# Fitting an antibody to a charged face of a PaaI thioesterase

A protein surface that mixes acidic, basic and nonpolar side chains is an awkward thing to bind. Covering a charge strips away its water, so a binder has to repay that cost with salt bridges, hydrogen bonds or close packing. Our target, a PaaI family thioesterase from Rhodobacterales, poses this problem across a patch of strands and loops.

Target sequence: MDAAGLIHGETGAQNLIGWTVDVRQPDGRARLYLDVDDRHSNRHGVLHGGIQAMLLDSACGYSGSLYLDPATLPQMMSLSFTTQFLAPCGQGRVMAIGRVTGGGKRTLFIEGALFDADERLVATGTGVYRAR

Starting antibody Fv: VH: EVQLVESGGGLIQPGGSLRLSCAASGLTFYNLAMSWVRQAPGKGLEWVSVIISGIENEYADSVKGRFTISRDNSKNTLYLQMNSLRAEDTAVYYCARGFRRIRSWGQGTLVTVSS VL: DIQMTQSPSSLSASVGDRVTITCQASQDVVFFFNWYQQKPGKAPKLLIYDAKKLETGVPSRFSGSGSGTDFTFTISSLQPEDIATYYCQQGFQMPHTFGQGTRLEIK

Predicted complex (target, then binder):
């Protein structure tokens, strides 16, 4: 975690795709940032839907970790995750954000939203997460 | 060309209410983050509120509970309902495209709150 | 809240001069940092975003640099049409805040 509270290089998937995780916001919601370029594109030249799902799922998981304990960030396991793709996501810096909507201390219901570089909502997600 | 046109400003007494409107054109409106930013006469810029389609609205602490941001996607229109107005709410109110950075600004509409 | 402090509050310069305005954030904002120009009687206009990226249609005499807490805005060769108030703004943490402004005048 750097001085601004951004997490770099924590997992193999993060290193492969290149996102950064922000867990330092006062609202207790995690954010993922990715500078989208050609490496992230599908055959239509836009951000691959699978990568969008990874960003949403991770933002939800880290938001669950923050909800349970911001000091320790308990690891969360995805039990289910559903994504809705609302618009094409072009190149530039995108942001995914999570919000816990319900649950207890082990199982959480979490929603995610993905915004493109123009701050357009391009995808949403809903998932169930369990603390390990 | 993106255009944002505010209306609904005017003179109101403390405790009164106004609704500001912002007509948007030249963009796909329904999925954009949209903000209100205000500027008191002779002063700097202050973020007021944002609406992010489908998930969240946020407010500056100074207006929370008094102001409500909303949108009508069928009319490409952003709204700010301002209740319990105070003298310190006196400002030009700008309709704004974006949140983390403001890429487009309207011309502003003046709200004056005085006895 | 993250406070944004611009220096100087005002300045005068001649056409052709290099103009520099600085802005300091009270906390690290990484590169979520923007510069706006507001000409008298007009709405603000975005010039620089993400600390150093030039918005479409903005002349190349405008530039930005910095990261973290210390940011600099530069006009390489001042033009008469650059009379304005310039604002910095952080977009890292809510509430997104603006500097107090720097009023630029031509001698």
């Amino acid at each position: 975690m750097d001085a601004a509270g951004l997490i770099h290089g924590e997992t193999g998937a993060q290193n492969l795709i290149g996102w950064t995780v922000d867990v330092r916001q006062p609202d207790g919601r995690a954010r993922l940032y990715l500078d989208v370029d050609d490496r992230h594109s599908n055959r239509h030249g836009v951000l691959h839907g699978g990568i969008q799902a990874m960003l949403l799922d991770s933002a939800c998981g880290y938001s669950g970790s923050l909800y349970l304990d911001p000091a320790t960030l308990p690891q969360m396991m995805s039990l289910s995750f559903t994504t809705q793709f609302l618009a094409p996501c072009g190149q530039g810096r995108v942001m995914a954000i999570g919000r816990v909507t319900g649950g207890g201390k082990r199982t959480l219901f979490i929603e995610g939203a993905l915004f493109d570089a123009d701050e357009r909502l391009v995808a949403t997600g809903t998932g169930v997460y369990r603390a390990r | 060309e993106v255009q944002l046109v505010e209306s609904g400003g005017g003179l109101i007494q403390p405790g009164g209410s106004l609704r500001l409107s912002c007509a948007a054109s030249g963009l796909t409106f329904y999925n954009l983050a949209m903000s209100w930013v205000r500027q008191a006469p002779g002063k700097g810029l202050e973020w007021v509120s944002v609406i992010i389609s489908g998930i969240e609205n946020e407010y500056a602490d100074s207006v929370k509970g008094r102001f409500t941001i909303s949108r009508d996607n069928s009319k490409n229109t952003l709204y700010l309902q301002m209740n319990s107005l105070r003298a310190e709410d006196t400002a030009v109110y700008y309709c704004a495209r974006g949140f983390r950075r403001i890429r487009s600004w309207g011309q502003g509409t003046l709200v004056t709150v005085s006895s | 809240d993250i406070q944004m402090t611009q220096s100087p509050s005002s300045l005068s310069a001649s056409v052709g001069d290099r103009v520099t305005i600085t802005c300091q954030a009270s906390q690290d904002v990484v590169f979520f940092f923007n510069w706006y120009q507001q000409k008298p009687g007009k709405a603000p206009k975005l010039l620089i975003y993400d600390a150093k990226k030039l918005e479409t249609g903005v002349p190349s005499r405008f530039s930005g640099s910095g990261s973290g807490t210390d940011f600099t805005f530069t006009i390489s060769s001042l033009q008469p049409e650059d009379i304005a108030t310039y604002y910095c703004q952080q977009g890292f943490q809510m509430p997104h805040t603006f500097g107090q402004g720097t009023r630029l005048e031509i001698k």

All structures and binding effects here are predicted, not measured. Each candidate adds substitutions to the template, the best design so far. Antibody residues are marked HC (heavy chain) or LC (light chain), and unmarked residues belong to the target. Numbering is sequential along each chain.

## HC I52L and HC R101Q

HC Ile52 rests against the target's Phe115, and HC Arg101 hydrogen-bonds to the backbone of Ala117. In the prediction, this variant looks like neither a better nor a worse binder than the template.

Leucine keeps the Phe115 contact, while glutamine gives up the Ala117 bond. HC Arg103 loses its salt bridge to Asp118, but HC Glu56 gains one to Arg99, perhaps balancing the losses. Neither substitution is kept.

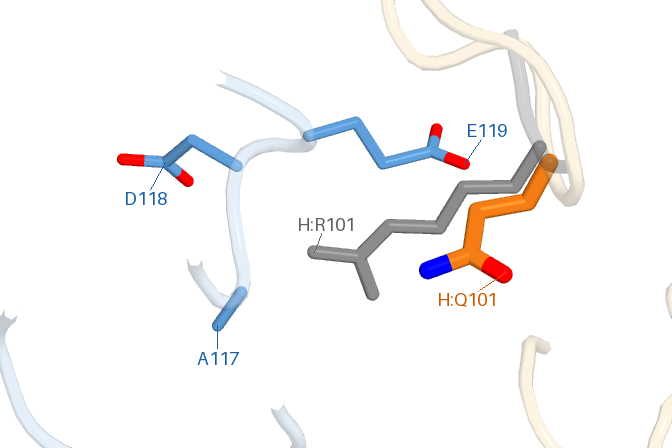
HC R101Q beside Ala117, Asp118 and Glu119, with the old side chain gray, the new one orange and target residues blue. In every panel, a dashed line is a polar contact in that particular model; the text counts only contacts that most of the models share.

## HC N31D and HC R101A

HC Asn31 hydrogen-bonds to Arg120 and the Leu121 backbone, while HC Arg101 holds Ala117. These substitutions are predicted to compromise affinity severely.

No reliable bound structure emerges. Since HC Arg101 has already been replaced without net cost, suspicion leans toward HC N31D, which removes a side-chain hydrogen-bond donor.

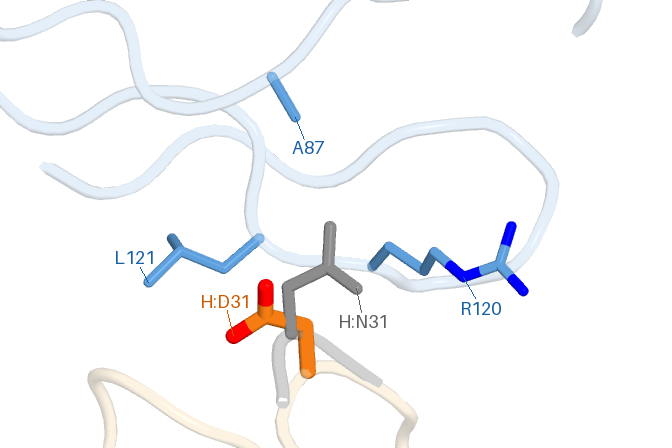
HC N31D with target Ala87, Arg120 and Leu121.

## HC T28G, HC L32F, HC I55N and HC G98R

HC Thr28 and HC Leu32 contact Arg120, HC Ile55 sits on Ala113, and HC Gly98 grazes Glu119. Relative to the template, the set seems to strongly disfavor complex formation in the model.

The antibody cannot be placed with confidence. Arginine may crowd the space around the former glycine, but any of the changes could contribute.

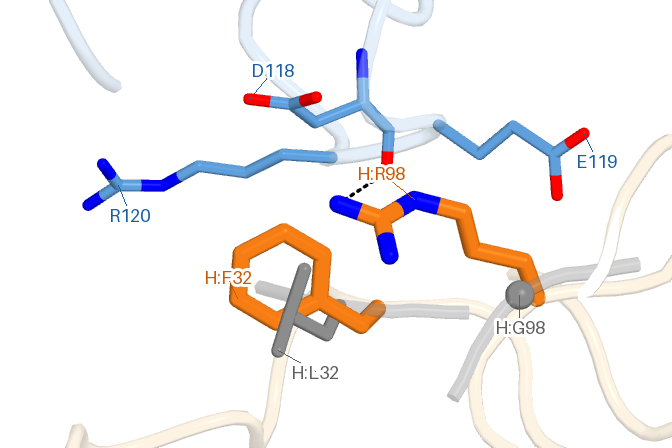
HC L32F and HC G98R with target Asp118, Glu119 and Arg120.

## HC L32G and HC A33N

HC Leu32 lies against Arg120, and HC Ala33 pairs backbone to backbone with Glu119. The computed effect of this candidate is very unfavorable for binding.

Asparagine keeps the pairing and adds contacts with Phe115 and Glu119. Glycine, however, hardly reaches Arg120, and HC Thr28 loses its bond to that residue. Lost packing and a floppier loop may outweigh the gains.

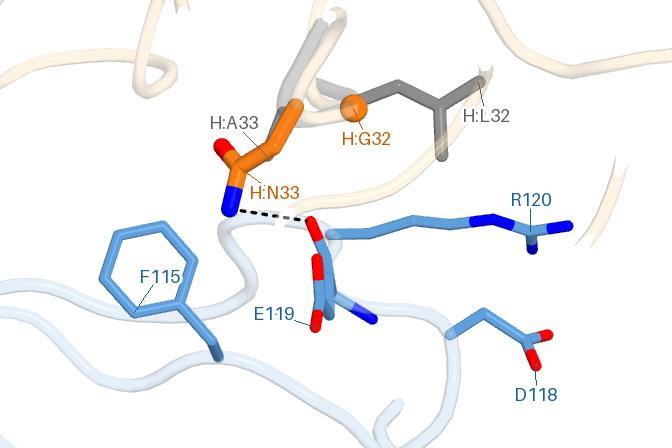
HC A33N and HC L32G with target Phe115, Asp118, Glu119 and Arg120.

## HC T28Y, HC N31E, HC E56D and HC F99R

HC Thr28 and HC Asn31 hydrogen-bond to Arg120, HC Glu56 forms a salt bridge with Arg29, and the HC Phe99 backbone bonds to Glu119. Here the substitutions sharply lower predicted binding.

Tyrosine adds packing against Arg120, and arginine pairs with Glu119. But HC Glu31 lets go of Arg120, and HC Asp56, one carbon shorter than before, no longer holds Arg29. Complementary charge probably helps only where the geometry suits it.

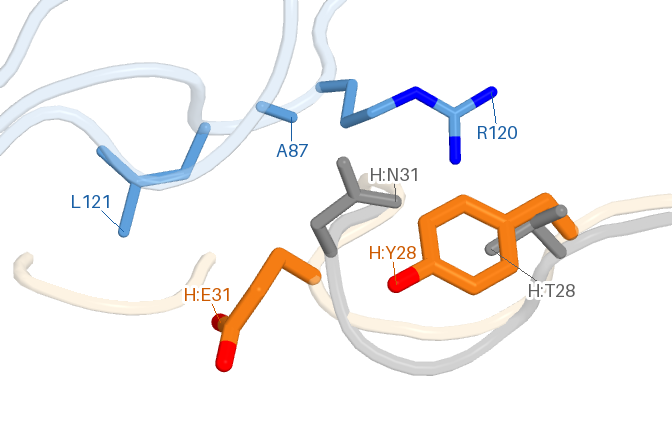
HC N31E and HC T28Y with target Ala87, Arg120 and Leu121.

## LC D28N and LC F92P

LC Asp28 touches Ala4, while LC Phe92 leans on Asp22 and bonds through its backbone to Gln25. These changes in the binder are expected to lower affinity.

Asparagine bonds to the Ala4 backbone, and proline trades both of the phenylalanine's contacts for a backbone bond to Arg31. Losing the aromatic ring and constraining the loop are plausible costs.

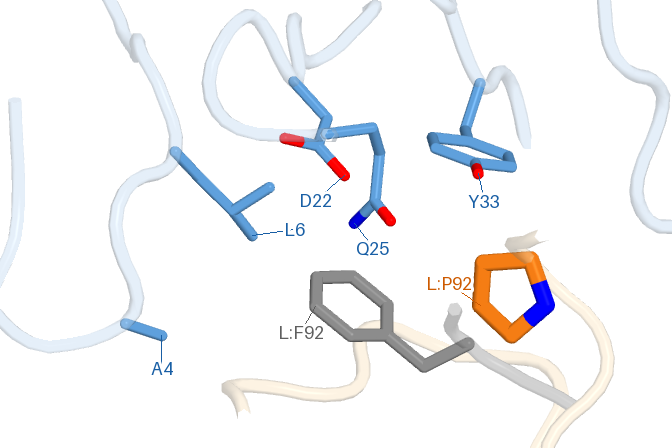
LC F92P with target Ala4, Leu6, Asp22, Gln25 and Tyr33.

## HC F99Y and HC R100P

Both original residues hold Glu119 through their backbones. HC Arg100 also hydrogen-bonds to Tyr33 and sits near the like charge of Arg31. The modelled variant looks like a far worse binder than the template.

Its bound arrangement is uncertain. Proline has no backbone NH to offer a carboxylate, so it may break the grip on Glu119.

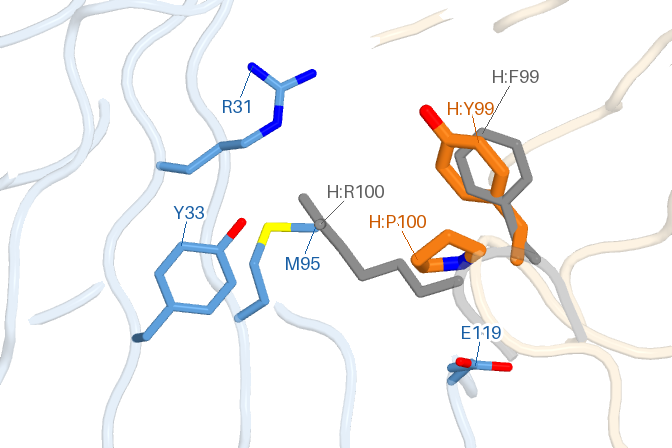
HC R100P and HC F99Y with target Arg31, Tyr33, Met95 and Glu119.

## HC S53G and LC F31D

HC Ser53 only brushes Leu121, and LC Phe31 lies against Arg93. The pair boosts predicted affinity, and this candidate becomes the template.

Aspartate forms a salt bridge with Arg93, whose close approach to the positive LC Lys53 disappears. Glycine makes little contact itself, though nearby HC Ile55 now reaches Ile97. Better charge matching is a likely explanation, but the glycine may share the credit.

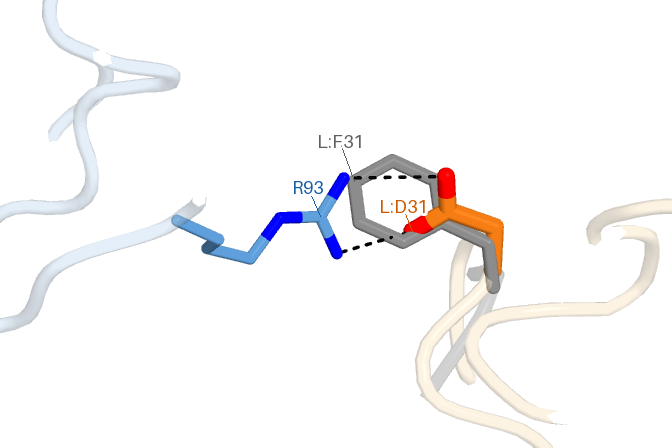
LC F31D with target Arg93.

## HC T28S, HC G53S, HC R100K and LC F32L

The HC Thr28 backbone bonds to Arg120, and HC Gly53 skims Phe115 and Leu121. HC Arg100 forms a salt bridge with Glu119 in this template, and LC Phe32 spans Tyr33 and Arg93. Relative to the template, the changes seem to disfavor the modelled complex.

HC Ser28 and HC Lys100 preserve their predecessors' bonds, and HC Ser53 meets Leu121. LC Leu32 keeps Tyr33 but loses Arg93, while LC Phe92 slips off Ala4 and Leu6. Thinner light-chain packing may be responsible.

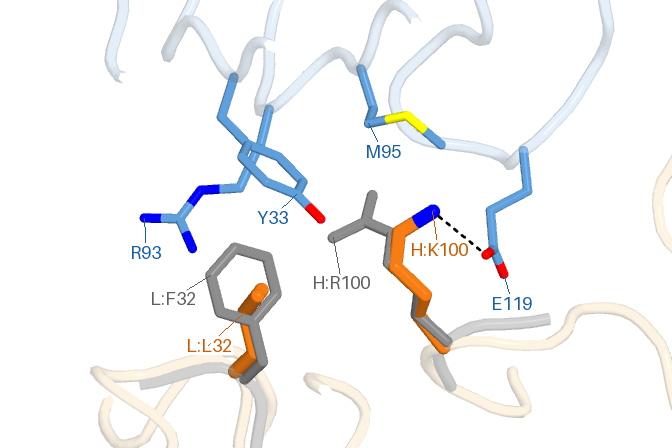
HC R100K and LC F32L with target Tyr33, Arg93, Met95 and Glu119.

## LC D28S and LC D50Y

LC Asp28 sits against Ala4, and LC Asp50 now makes only marginal contact with Arg93. The computed effect is favorable for binding, and both substitutions carry forward.

Serine retains the Ala4 contact, while tyrosine settles against Arg93. With LC Asp31 already supplying a countercharge, that arginine may gain more from an aromatic neighbor than from another acid, although neither change is tested alone.

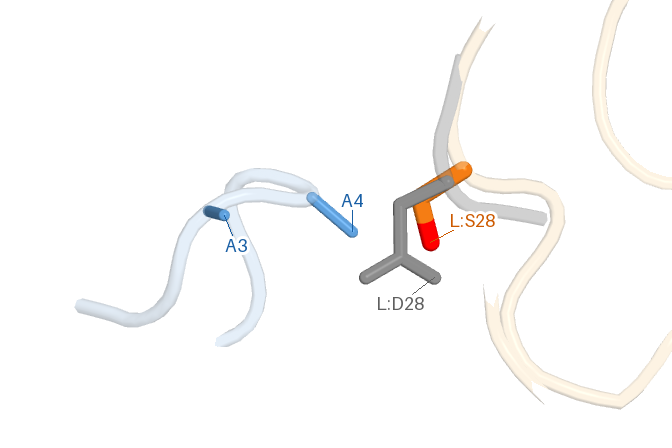
LC D28S with target Ala3 and Ala4.

## HC L32E and LC V30A

HC Leu32 contacts Asp118 and Arg120, and LC Val30 touches Leu6. Here the substitutions keep predicted binding about steady, so the template stays.

Glutamate lies along Arg120 and forms a salt bridge with it. Meanwhile, HC Arg97 loses its bridge to Asp118, and alanine scarcely reaches Leu6. The gains and losses appear to cancel.

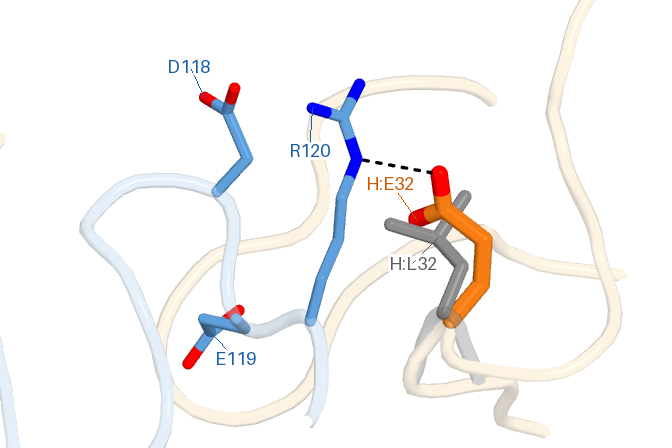
HC L32E with target Asp118, Glu119 and Arg120.

## HC G98D and LC V30I

HC Gly98 sits at the fringe of Glu119, and LC Val30 rests on Leu6. Together these substitutions are expected to lower affinity greatly.

There is no dependable complex to inspect. Valine to isoleucine is a modest change, so the likelier culprit is aspartate, which brings bulk and negative charge toward an acidic target loop.

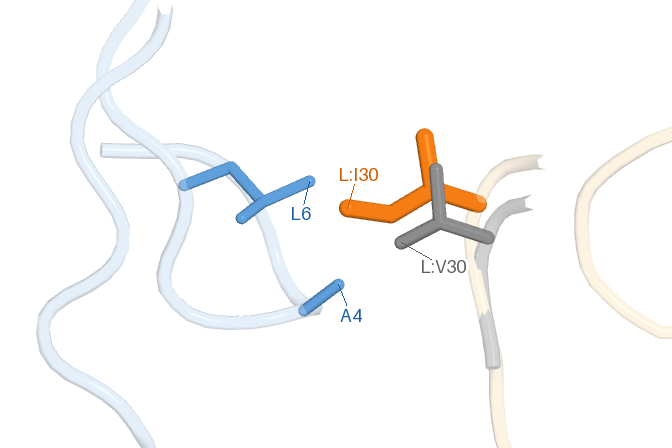
LC V30I with target Ala4 and Leu6.

## HC G98N and LC F92T

HC Gly98 makes only glancing contact with Glu119. LC Phe92 covers Leu6 and Asp22 and bonds to Gln25. This variant looks like a worse binder than the template in the prediction.

Asparagine hydrogen-bonds to Asp118, and threonine adds a bond to Arg24 while keeping Gln25. These polar contacts apparently fail to repay the loss of aromatic packing, of glycine's backbone freedom, or of both.

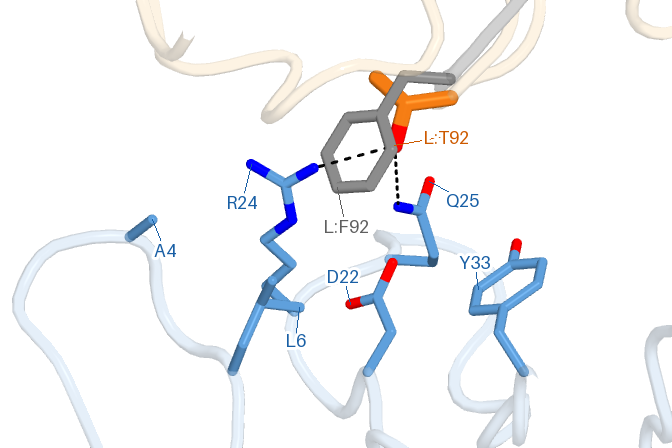
LC F92T with target Ala4, Leu6, Asp22, Arg24, Gln25 and Tyr33.

## HC N31Q and LC Y50G

HC Asn31 touches Leu121 and pairs with its backbone, while LC Tyr50 flanks Arg93. The substitutions compromise predicted affinity.

Glutamine preserves the Leu121 contacts and also reaches Arg120, but glycine has no lasting contact with the target. That points to the missing tyrosine ring, without clearing the glutamine.

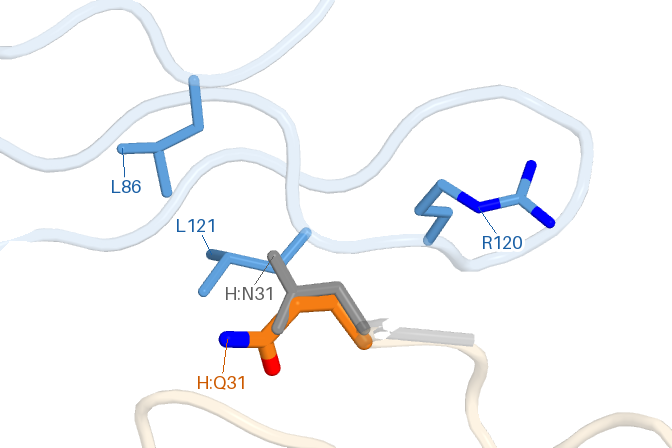
HC N31Q with target Leu86, Arg120 and Leu121.

## HC L32Y, HC A33I, HC R100L and LC Q93R

HC Leu32 contacts Asp118 and Arg120, and HC Ala33 pairs with Glu119. HC Arg100 lies against Tyr33 and Glu119, close to Arg31, while LC Gln93 touches Pro26. Relative to the template, this set is predicted to favor complex formation, and it is adopted.

Tyrosine keeps the old packing partners, and isoleucine extends to Phe115. HC Leu100 reaches Met95 and removes a positive charge beside Arg31, with the backbone bonds to Glu119 intact. LC Arg93 forms a salt bridge with Asp22, bonds to the Ala4 backbone and lies along Arg24 and Gln25. Fuller packing and better charge placement probably both help, though their shares cannot be separated.

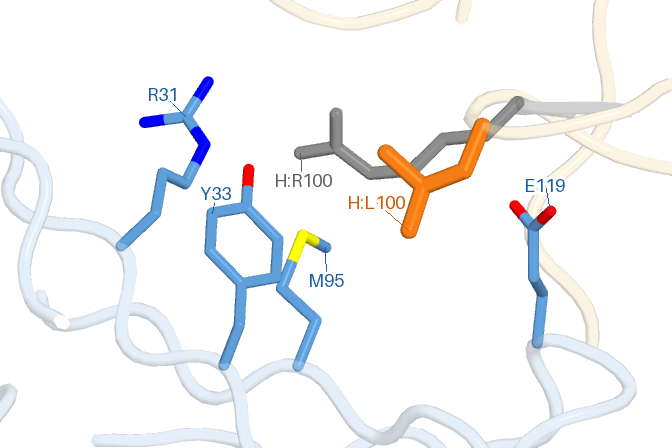
HC R100L with target Arg31, Tyr33, Met95 and Glu119.

## HC G54Q and HC F99E

HC Gly54 lightly brushes Arg99 and Glu111, and the HC Phe99 backbone bonds to Glu119. The computed effect is roughly neutral for binding, and the template is unchanged.

Glutamine finds no stable partner. Glutamate keeps the backbone bond despite placing a like charge near Glu119, and HC Leu100 loses Met95. The contacts do not explain why these apparent costs matter so little.

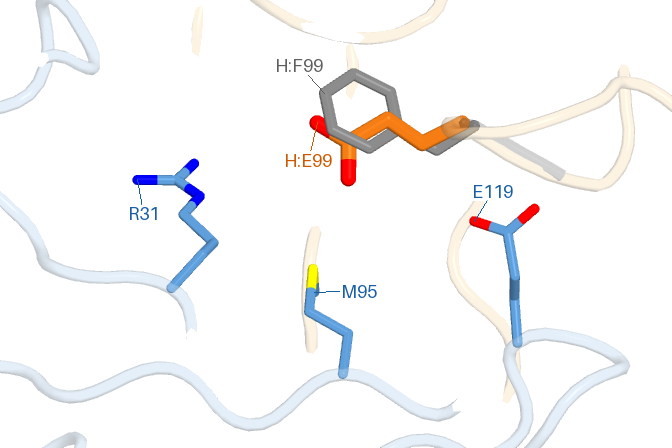
HC F99E with target Arg31, Met95 and Glu119.

## The resulting design

The best design carries HC L32Y, A33I, S53G and R100L, together with LC D28S, F31D, D50Y and Q93R. It is predicted to bind far better than the starting antibody, through a confidently modelled interface.

Final sequence: VH: EVQLVESGGGLIQPGGSLRLSCAASGLTFYNYIMSWVRQAPGKGLEWVSVIIGGIENEYADSVKGRFTISRDNSKNTLYLQMNSLRAEDTAVYYCARGFLRIRSWGQGTLVTVSS VL: DIQMTQSPSSLSASVGDRVTITCQASQSVVDFFNWYQQKPGKAPKLLIYYAKKLETGVPSRFSGSGSGTDFTFTISSLQPEDIATYYCQQGFRMPHTFGQGTRLEIK

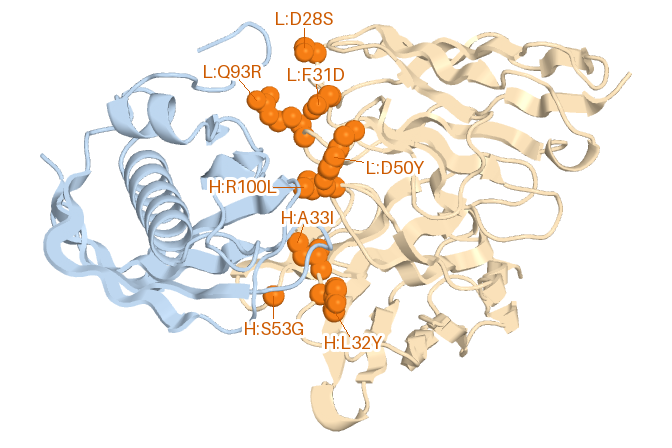
The final complex, with the target pale blue, the binder pale orange and side chains that differ from the start shown as orange spheres.

## What this target wants

The predictions favor a heavy chain that grips the target loop from Ala117 to Leu121. Backbone hydrogen bonds from HC positions 31, 33 and 99 to 101 hold it, while HC Arg97 and HC Arg103 pair with Asp118. Around that core, they favor a substantial side chain at HC 32 against Arg120, nonpolar ones at HC 33 and HC 52 against Phe115, and leucine at HC 100 against Tyr33 and Met95. HC Ile55 covers Ile97 and Ala113, and HC Glu56 has the length to reach Arg29.

On the light chain, the favored arrangement surrounds the target's Arg93 with an acid at LC 31 and aromatic rings at LC 32 and LC 50. An aromatic at LC 92 covers Ala4 and Leu6, and arginine at LC 93 meets Asp22.

The predictions argue against proline at HC 100 or LC 92, glycine at HC 32 or LC 50, and replacing HC Asn31 or HC Gly98. Each warning rests on substitutions made in combination, but a common thread is that extra hydrogen bonds do not reliably make up for lost packing.